Biochemist: How does a binder grip a surface crowded with arginines, whose charged tips are so comfortable in water? That is the problem at this site on an Ada metal-binding domain-containing protein from Pseudomonas.

The target sequence is: MSQQPDPCNAYHTDEQRWAAVLARDAAADGAFVYAVKTTGVYCRPSSSARRPRRENVEFFATAEAAEAAGYRPSRRAAGDRLSLIHISEPTRHSL

The starting binder, a nanobody, is: EVQLLESGGGEVQPGGSLRLSCAASGFTISKEWMSWYRQAPGKQREWVSTIDDYGRIWYAESVKGRFTISRDNAKNTLYLQMSSLRAEDTAVYYCAKEVFDDDGLLVPEYAYWGQGTLVTVKP

The predicted pose of the binder on its target:
Amino acid sequence: MSQQPDPCNAYHTDEQRWAAVLARDAAADGAFVYAVKTTGVYCRPSSSARRPRRENVEFFATAEAAEAAGYRPSRRAAGDRLSLIHISEPTRHSL
Amino acid sequence: EVQLLESGGGEVQPGGSLRLSCAASGFTISKEWMSWYRQAPGKQREWVSTIDDYGRIWYAESVKGRFTISRDNAKNTLYLQMSSLRAEDTAVYYCAKEVFDDDGLLVPEYAYWGQGTLVTVKP
């Protein structure tokens, strides 16, 4: 029987949030976003974006809070725009 | 061939204003995310402002209320109106065309850059 940490407790401190970003931890998605001062973007923790230097990172509870602080999203809006058509599908490797 | 040519830099007194221009060729600026970045001596290059292909605009907190990004789609030209300039705004300013990967993720390290234009705000 495996035990998993409570997701709410695993992402309460900036040290915990940073560890999740370094691990590209998908379980952290939705718990917080990180923002990069030098590029002006905010990302979900599991983002494939190049890892920023810690000194350039701020954490926010929500995308809305990051945008209120002046950060832009890291992804084009999904939806009806023809210029945003090609989102790559995940590659499956396991059997 | 993407080309970006910045102009409008110069020396200015504190509290002064400048308007930077970026003439673009090889692509249509209204279909892209267009940004201004700046690099002060001895500092990392930092993002200043973006206008996206929907016309949404973002500003770095340090310039919000003082700088205005805009574009003239007919001239394929991006602008940065800078007001209330301070000594800490001294930098080379770069126009950038942003790049996205196949998943739609912004990849700032692969942006196309102009040569930059120097803005000097006197102490």

Structural biologist: Nothing here is measured; all structures and effects on binding are computed predictions. Numbering runs sequentially along each chain, with no antibody scheme.

Biochemist: The first mutant is L106I, in the binder's CDR3 loop. Leu106 rests against target Ser74, and their backbones share a hydrogen bond. How would binding shift?

Structural biologist: It would likely weaken sharply. No reliable pose emerges, so the cause is unclear, and the starting design remains the running best.

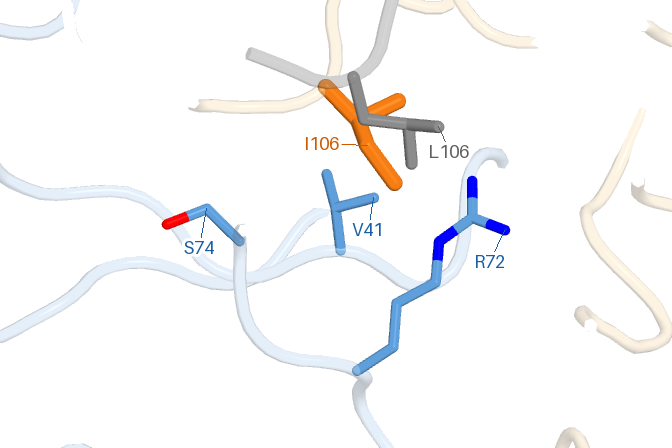
L106I near target Val41, Arg72 and Ser74, with the old side chain gray, the new one orange and target residues blue. In every panel, a dashed line is a polar contact in that particular model; some don't hold up in repeat predictions, and the text doesn't count them.

Biochemist: Now pair L106I with L105E. Leu105 lies against target Ser48, Ala49, Ser74 and Arg75. Is binding lower or higher?

Structural biologist: Higher, by prediction, and both edits carry forward. The pose shifts. Glu105 forms a salt bridge with target Arg44 and hydrogen bonds to Ser47 and Ser74, while Ile106 only grazes the surface. Since L106I alone fares badly, the glutamate probably makes the difference by satisfying this polar patch.

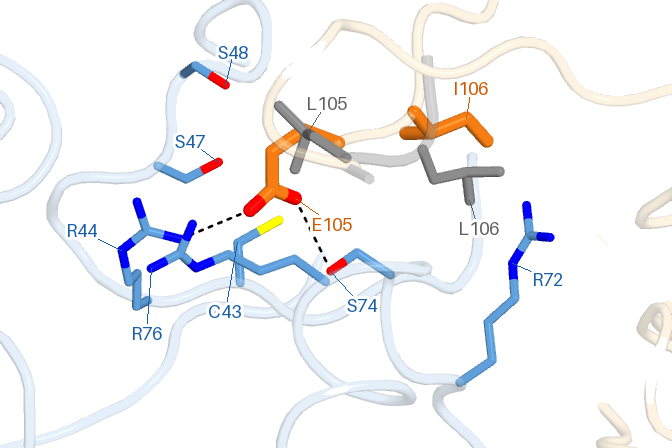
L105E and L106I near target Arg44, Ser47 and Ser74.

Biochemist: E105Y replaces that glutamate and its bridge to target Arg44. Harmful or helpful?

Structural biologist: Very harmful, the prediction says. Tyr105 hydrogen bonds to target Arg44 and leans on Cys43, Ser47 and Ser74, which apparently cannot replace the charge and the bonds to both serines.

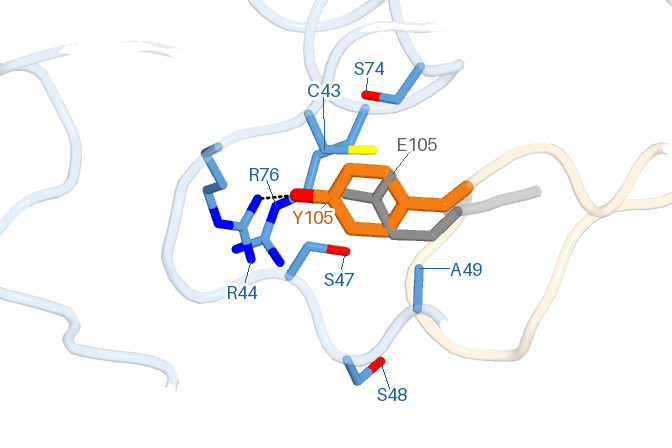
E105Y near target Cys43, Arg44, Ser47 and Ser74.

Biochemist: Take W58Y with F100Y. Trp58 in CDR2 covers target Arg72 and Pro73, and Phe100 in CDR3 meets target Arg75. What happens to the strength of the complex?

Structural biologist: It is predicted to fall greatly. Both tyrosines keep the same partners, so the contacts don't explain the loss or single out either edit.

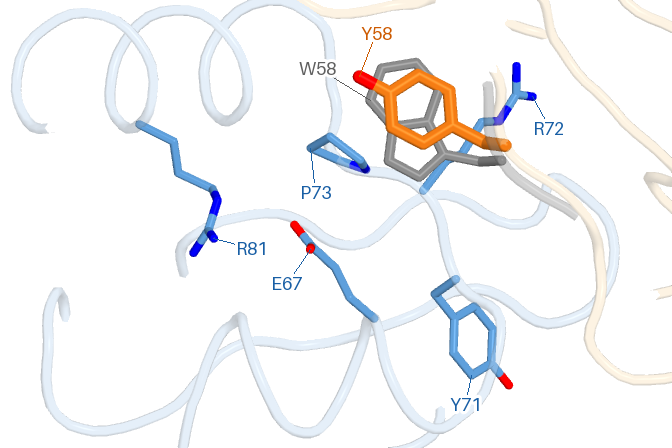
W58Y near target Arg72 and Pro73.

Biochemist: Binder Arg56, in CDR2, touches target Ala78 and Leu82 and hydrogen bonds to the Ala78 backbone. Does R56I improve recognition?

Structural biologist: No, modelled recognition is far worse, with no dependable pose. Isoleucine's side chain cannot donate that hydrogen bond, which may be why.

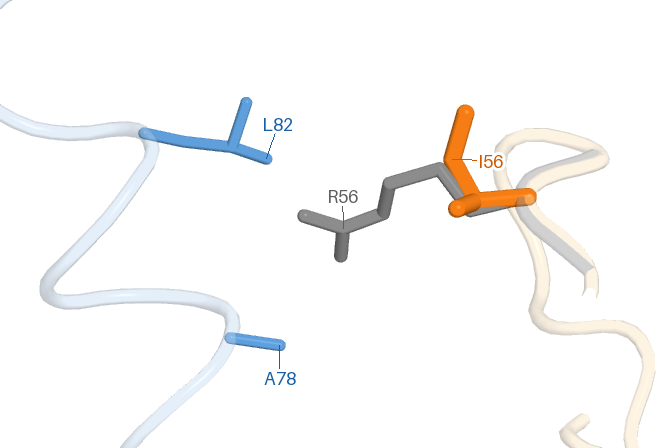
R56I laid onto the earlier design's pose, beside target Ala78 and Leu82.

Biochemist: Next come W33L and E109Q. Trp33 in CDR1 spans target Ser74, Arg75 and Ala78, while Glu109 in CDR3 pairs with target Arg50. Is binding up, down or flat?

Structural biologist: Far down, as computed, and the binder cannot be placed with confidence. Losing the broad ring, the charge or both could be responsible.

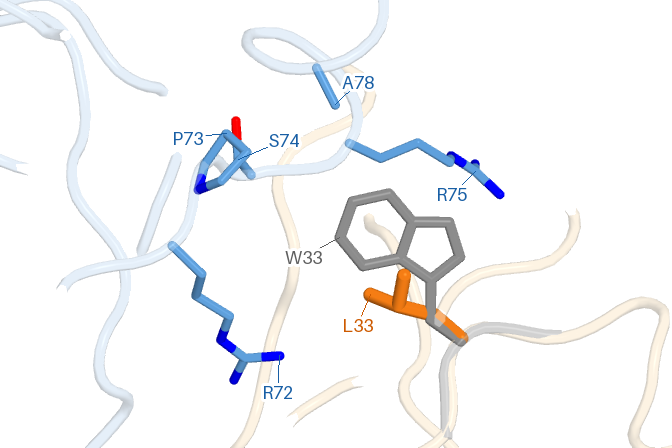
W33L laid onto the earlier design's pose, near target Ser74, Arg75 and Ala78.

Biochemist: Gly104 in CDR3 makes backbone hydrogen bonds with target Arg75 and Arg76. How would binding shift with G104W?

Structural biologist: It is expected to weaken. Trp104 keeps those bonds and adds packing against both arginines, but binder Glu105 loses its bridge to target Arg44. The bulk may disturb the loop.

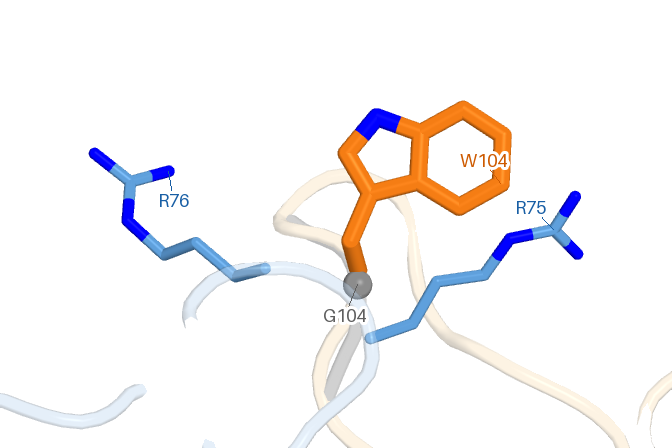
G104W beside target Arg75 and Arg76.

Biochemist: R56F with E105N alters both the contact with target Ala78 and the bridge to target Arg44. Is binding lower or higher?

Structural biologist: Much lower in the prediction, without a trustworthy pose. Each edit removes a charged, hydrogen-bonding group, and their effects can't be separated.

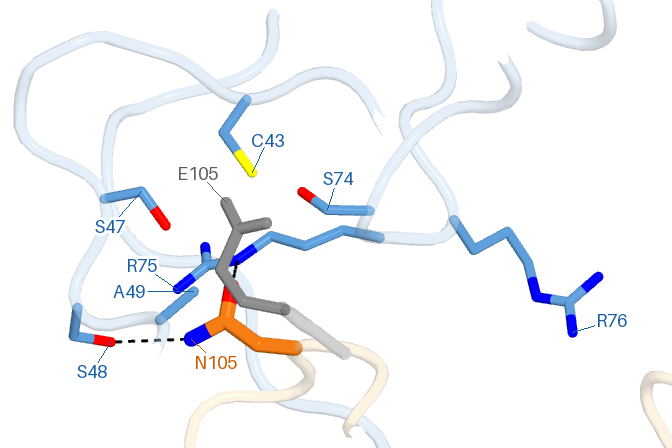
E105N near target Ser47, Ser48 and Ser74.

Biochemist: Is E105W harmful or helpful, where the glutamate engages target Arg44, Ser47 and Ser74?

Structural biologist: Severely harmful, as modelled. No convincing pose appears; a large neutral ring presumably fits poorly among groups that offer hydrogen bonds to a carboxylate.

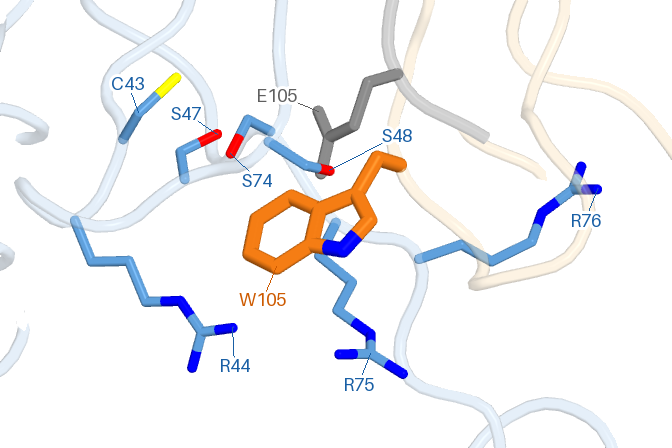
E105W near target Arg44, Ser47 and Ser74.

Biochemist: R56N puts a smaller polar residue where the arginine reaches target Ala78 and Leu82. What does that do to the complex?

Structural biologist: It weakens it greatly, by prediction, and leaves the pose uncertain. With isoleucine also losing, I infer that arginine's reach or charge matters.

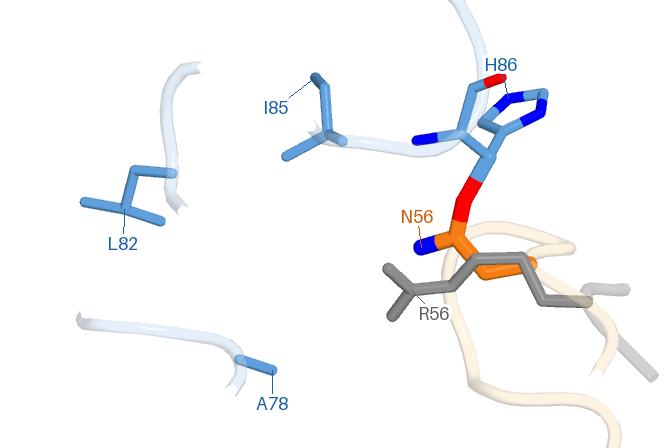
R56N near target Ala78 and Leu82.

Biochemist: Consider R56Y with D103E. Arg56 bonds to target Ala78, and Asp103 in CDR3 sits against target Ser48. Does recognition improve?

Structural biologist: No, predicted recognition worsens markedly, with no settled pose. Losing binder Arg56 could suffice, so this says little about D103E itself.

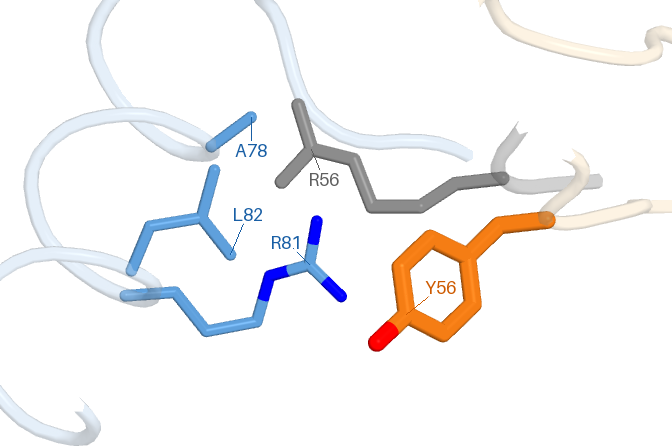
R56Y near target Ala78, Arg81 and Leu82.

Biochemist: Pro108 in CDR3 nestles against target Thr39. Up, down or flat for P108S?

Structural biologist: Down, in the computed complex. Ser108 hardly reaches that threonine, and binder Glu105 loses its packing against target Ser47. Proline probably supplies both a nonpolar contact and loop stiffness.

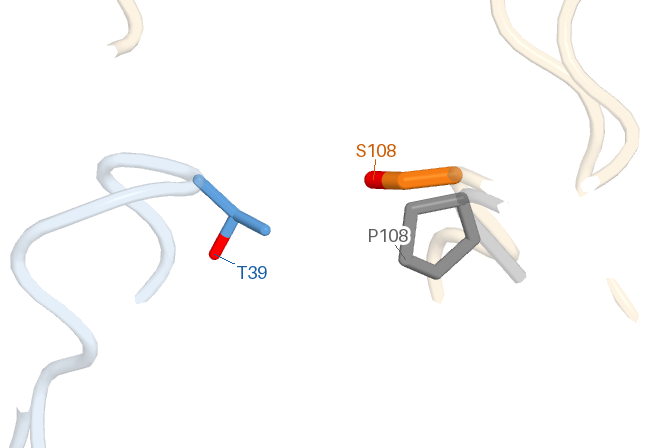
P108S beside target Thr39.

Biochemist: How would binding shift with W58Y and E105N together, changing the ring over target Arg72 and Pro73 and the partner of target Arg44?

Structural biologist: It would likely weaken a great deal, and no credible pose is found. Neither edit is isolated, though the result fits the other losses of binder Glu105.

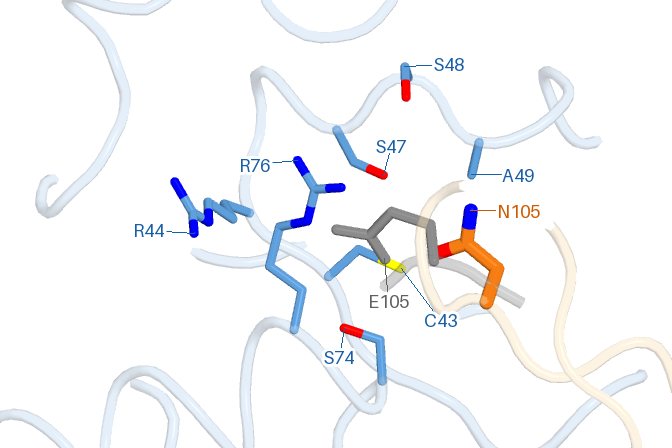
E105N near target Arg44, Ser47 and Ser74.

Biochemist: Ser35 in CDR1 hydrogen bonds to target Arg72. Is binding lower or higher after S35D?

Structural biologist: Higher, as predicted, and this mutant becomes the running best. Asp35 forms a salt bridge with that arginine, joining binder Glu98, so better charge pairing is the likely reason. Binder Tyr37 and Ile106 also gain contact with target Thr39, and Ile106 with target Val41.

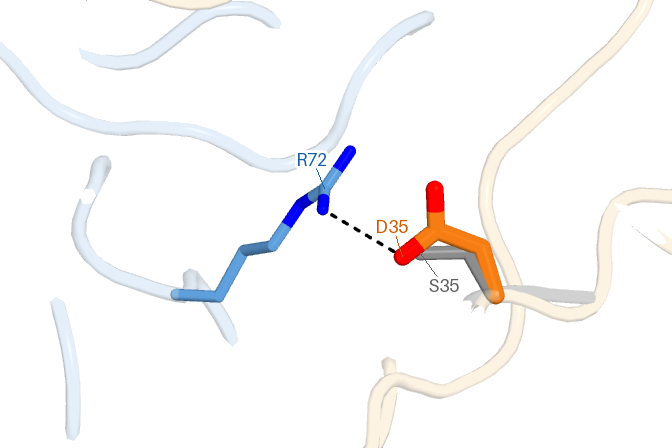
S35D beside target Arg72.

Biochemist: In this design, Asp103 bridges target Arg44 and Arg76 and bonds to Ser48, while Gly104 holds the target backbone at Arg75 and Arg76. Is D103W with G104W harmful or helpful?

Structural biologist: Strongly harmful, by prediction, with no reliable placement. Two bulky rings may crowd the loop, and the aspartate's salt bridges become impossible.

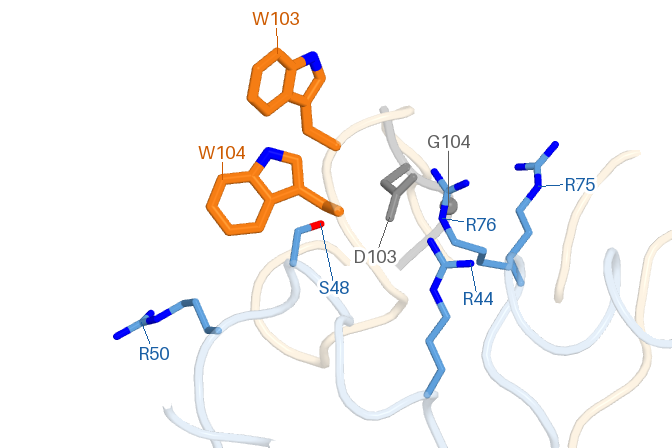
D103W and G104W near target Arg44, Ser48, Arg75 and Arg76.

Biochemist: W33F shrinks the ring over target Ser74, Arg75 and Ala78, and D35S returns target Arg72's partner to serine. What does the pair do to the complex?

Structural biologist: Its modelled strength drops steeply. Phe33 meets target Arg76 instead, and Ser35 offers a hydrogen bond in place of the salt bridge. Both changes plausibly contribute.

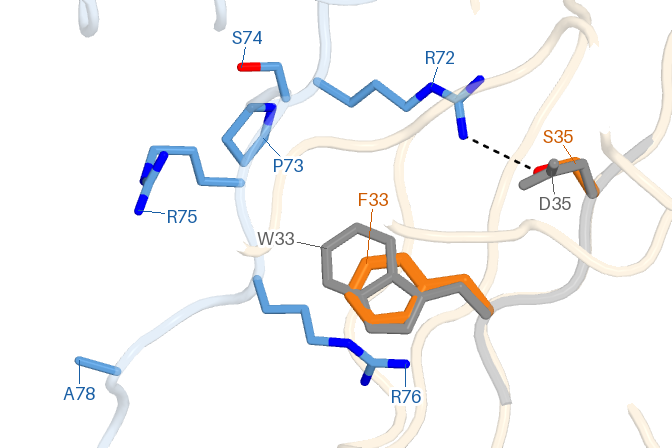
W33F and D35S near target Arg72, Arg75 and Arg76.

Biochemist: Does W33Y, replacing that same ring over target Ser74, Arg75 and Ala78, improve recognition?

Structural biologist: No, predicted recognition worsens. The pose shifts, with Tyr33 against target Arg76 and bonded to the Ala77 backbone. Binder Phe100 and Gly104 lose target Arg75, and binder Asp53 gains a bridge to target Arg76 but nears the like-charged Asp80. Tryptophan's larger ring may hold a better alignment.

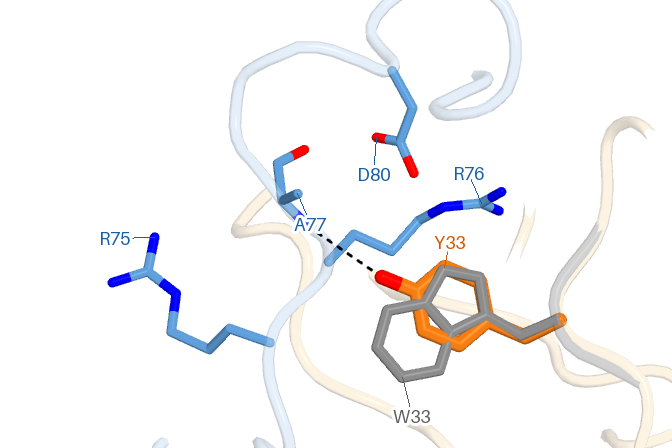
W33Y, with the old binder laid onto the new pose, near target Arg75, Arg76, Ala77 and Asp80.

Biochemist: Which design comes out best overall?

Structural biologist: The one carrying S35D, L105E and L106I. It is predicted to bind far better than the start, with moderate confidence in its interface.

Its sequence is: EVQLLESGGGEVQPGGSLRLSCAASGFTISKEWMDWYRQAPGKQREWVSTIDDYGRIWYAESVKGRFTISRDNAKNTLYLQMSSLRAEDTAVYYCAKEVFDDDGEIVPEYAYWGQGTLVTVKP

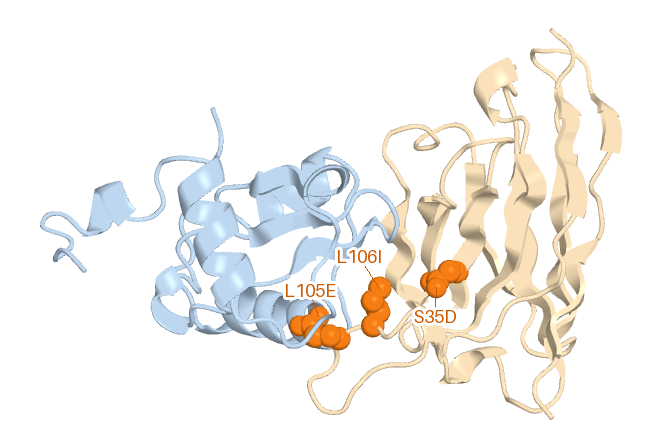
The whole final complex, with the target pale blue, the binder pale orange and side chains that differ from the start as orange spheres.

Biochemist: So what does this target want from a binder?

Structural biologist: The predictions favor carboxylates placed at its arginines and serines. Binder Asp35 and Glu98 pair with target Arg72, supported by hydrogen bonds from binder Tyr37 and Thr50. In the final model, binder Asp103 bridges target Arg44 and Arg76, while binder Glu105 bonds to target Ser47 and Ser74 without its earlier salt bridge.

They also favor broad rings around those charges: binder Trp33 and Phe100 against target Arg75, and binder Trp47 and Trp58 against target Arg72. In CDR3, a small Gly104 suits the backbone pairing, and Pro108 suits target Thr39. Binder Arg56 looks worth keeping too: it is not among the final contacts, but every mutant replacing it fares far worse.

On the binder, the predictions argue against aromatic or neutral replacements at 105, bulk at 104, smaller side chains at 33, serine at 108, and Ile106 without Glu105. Extra packing seems a poor trade here when it costs a well-placed charge.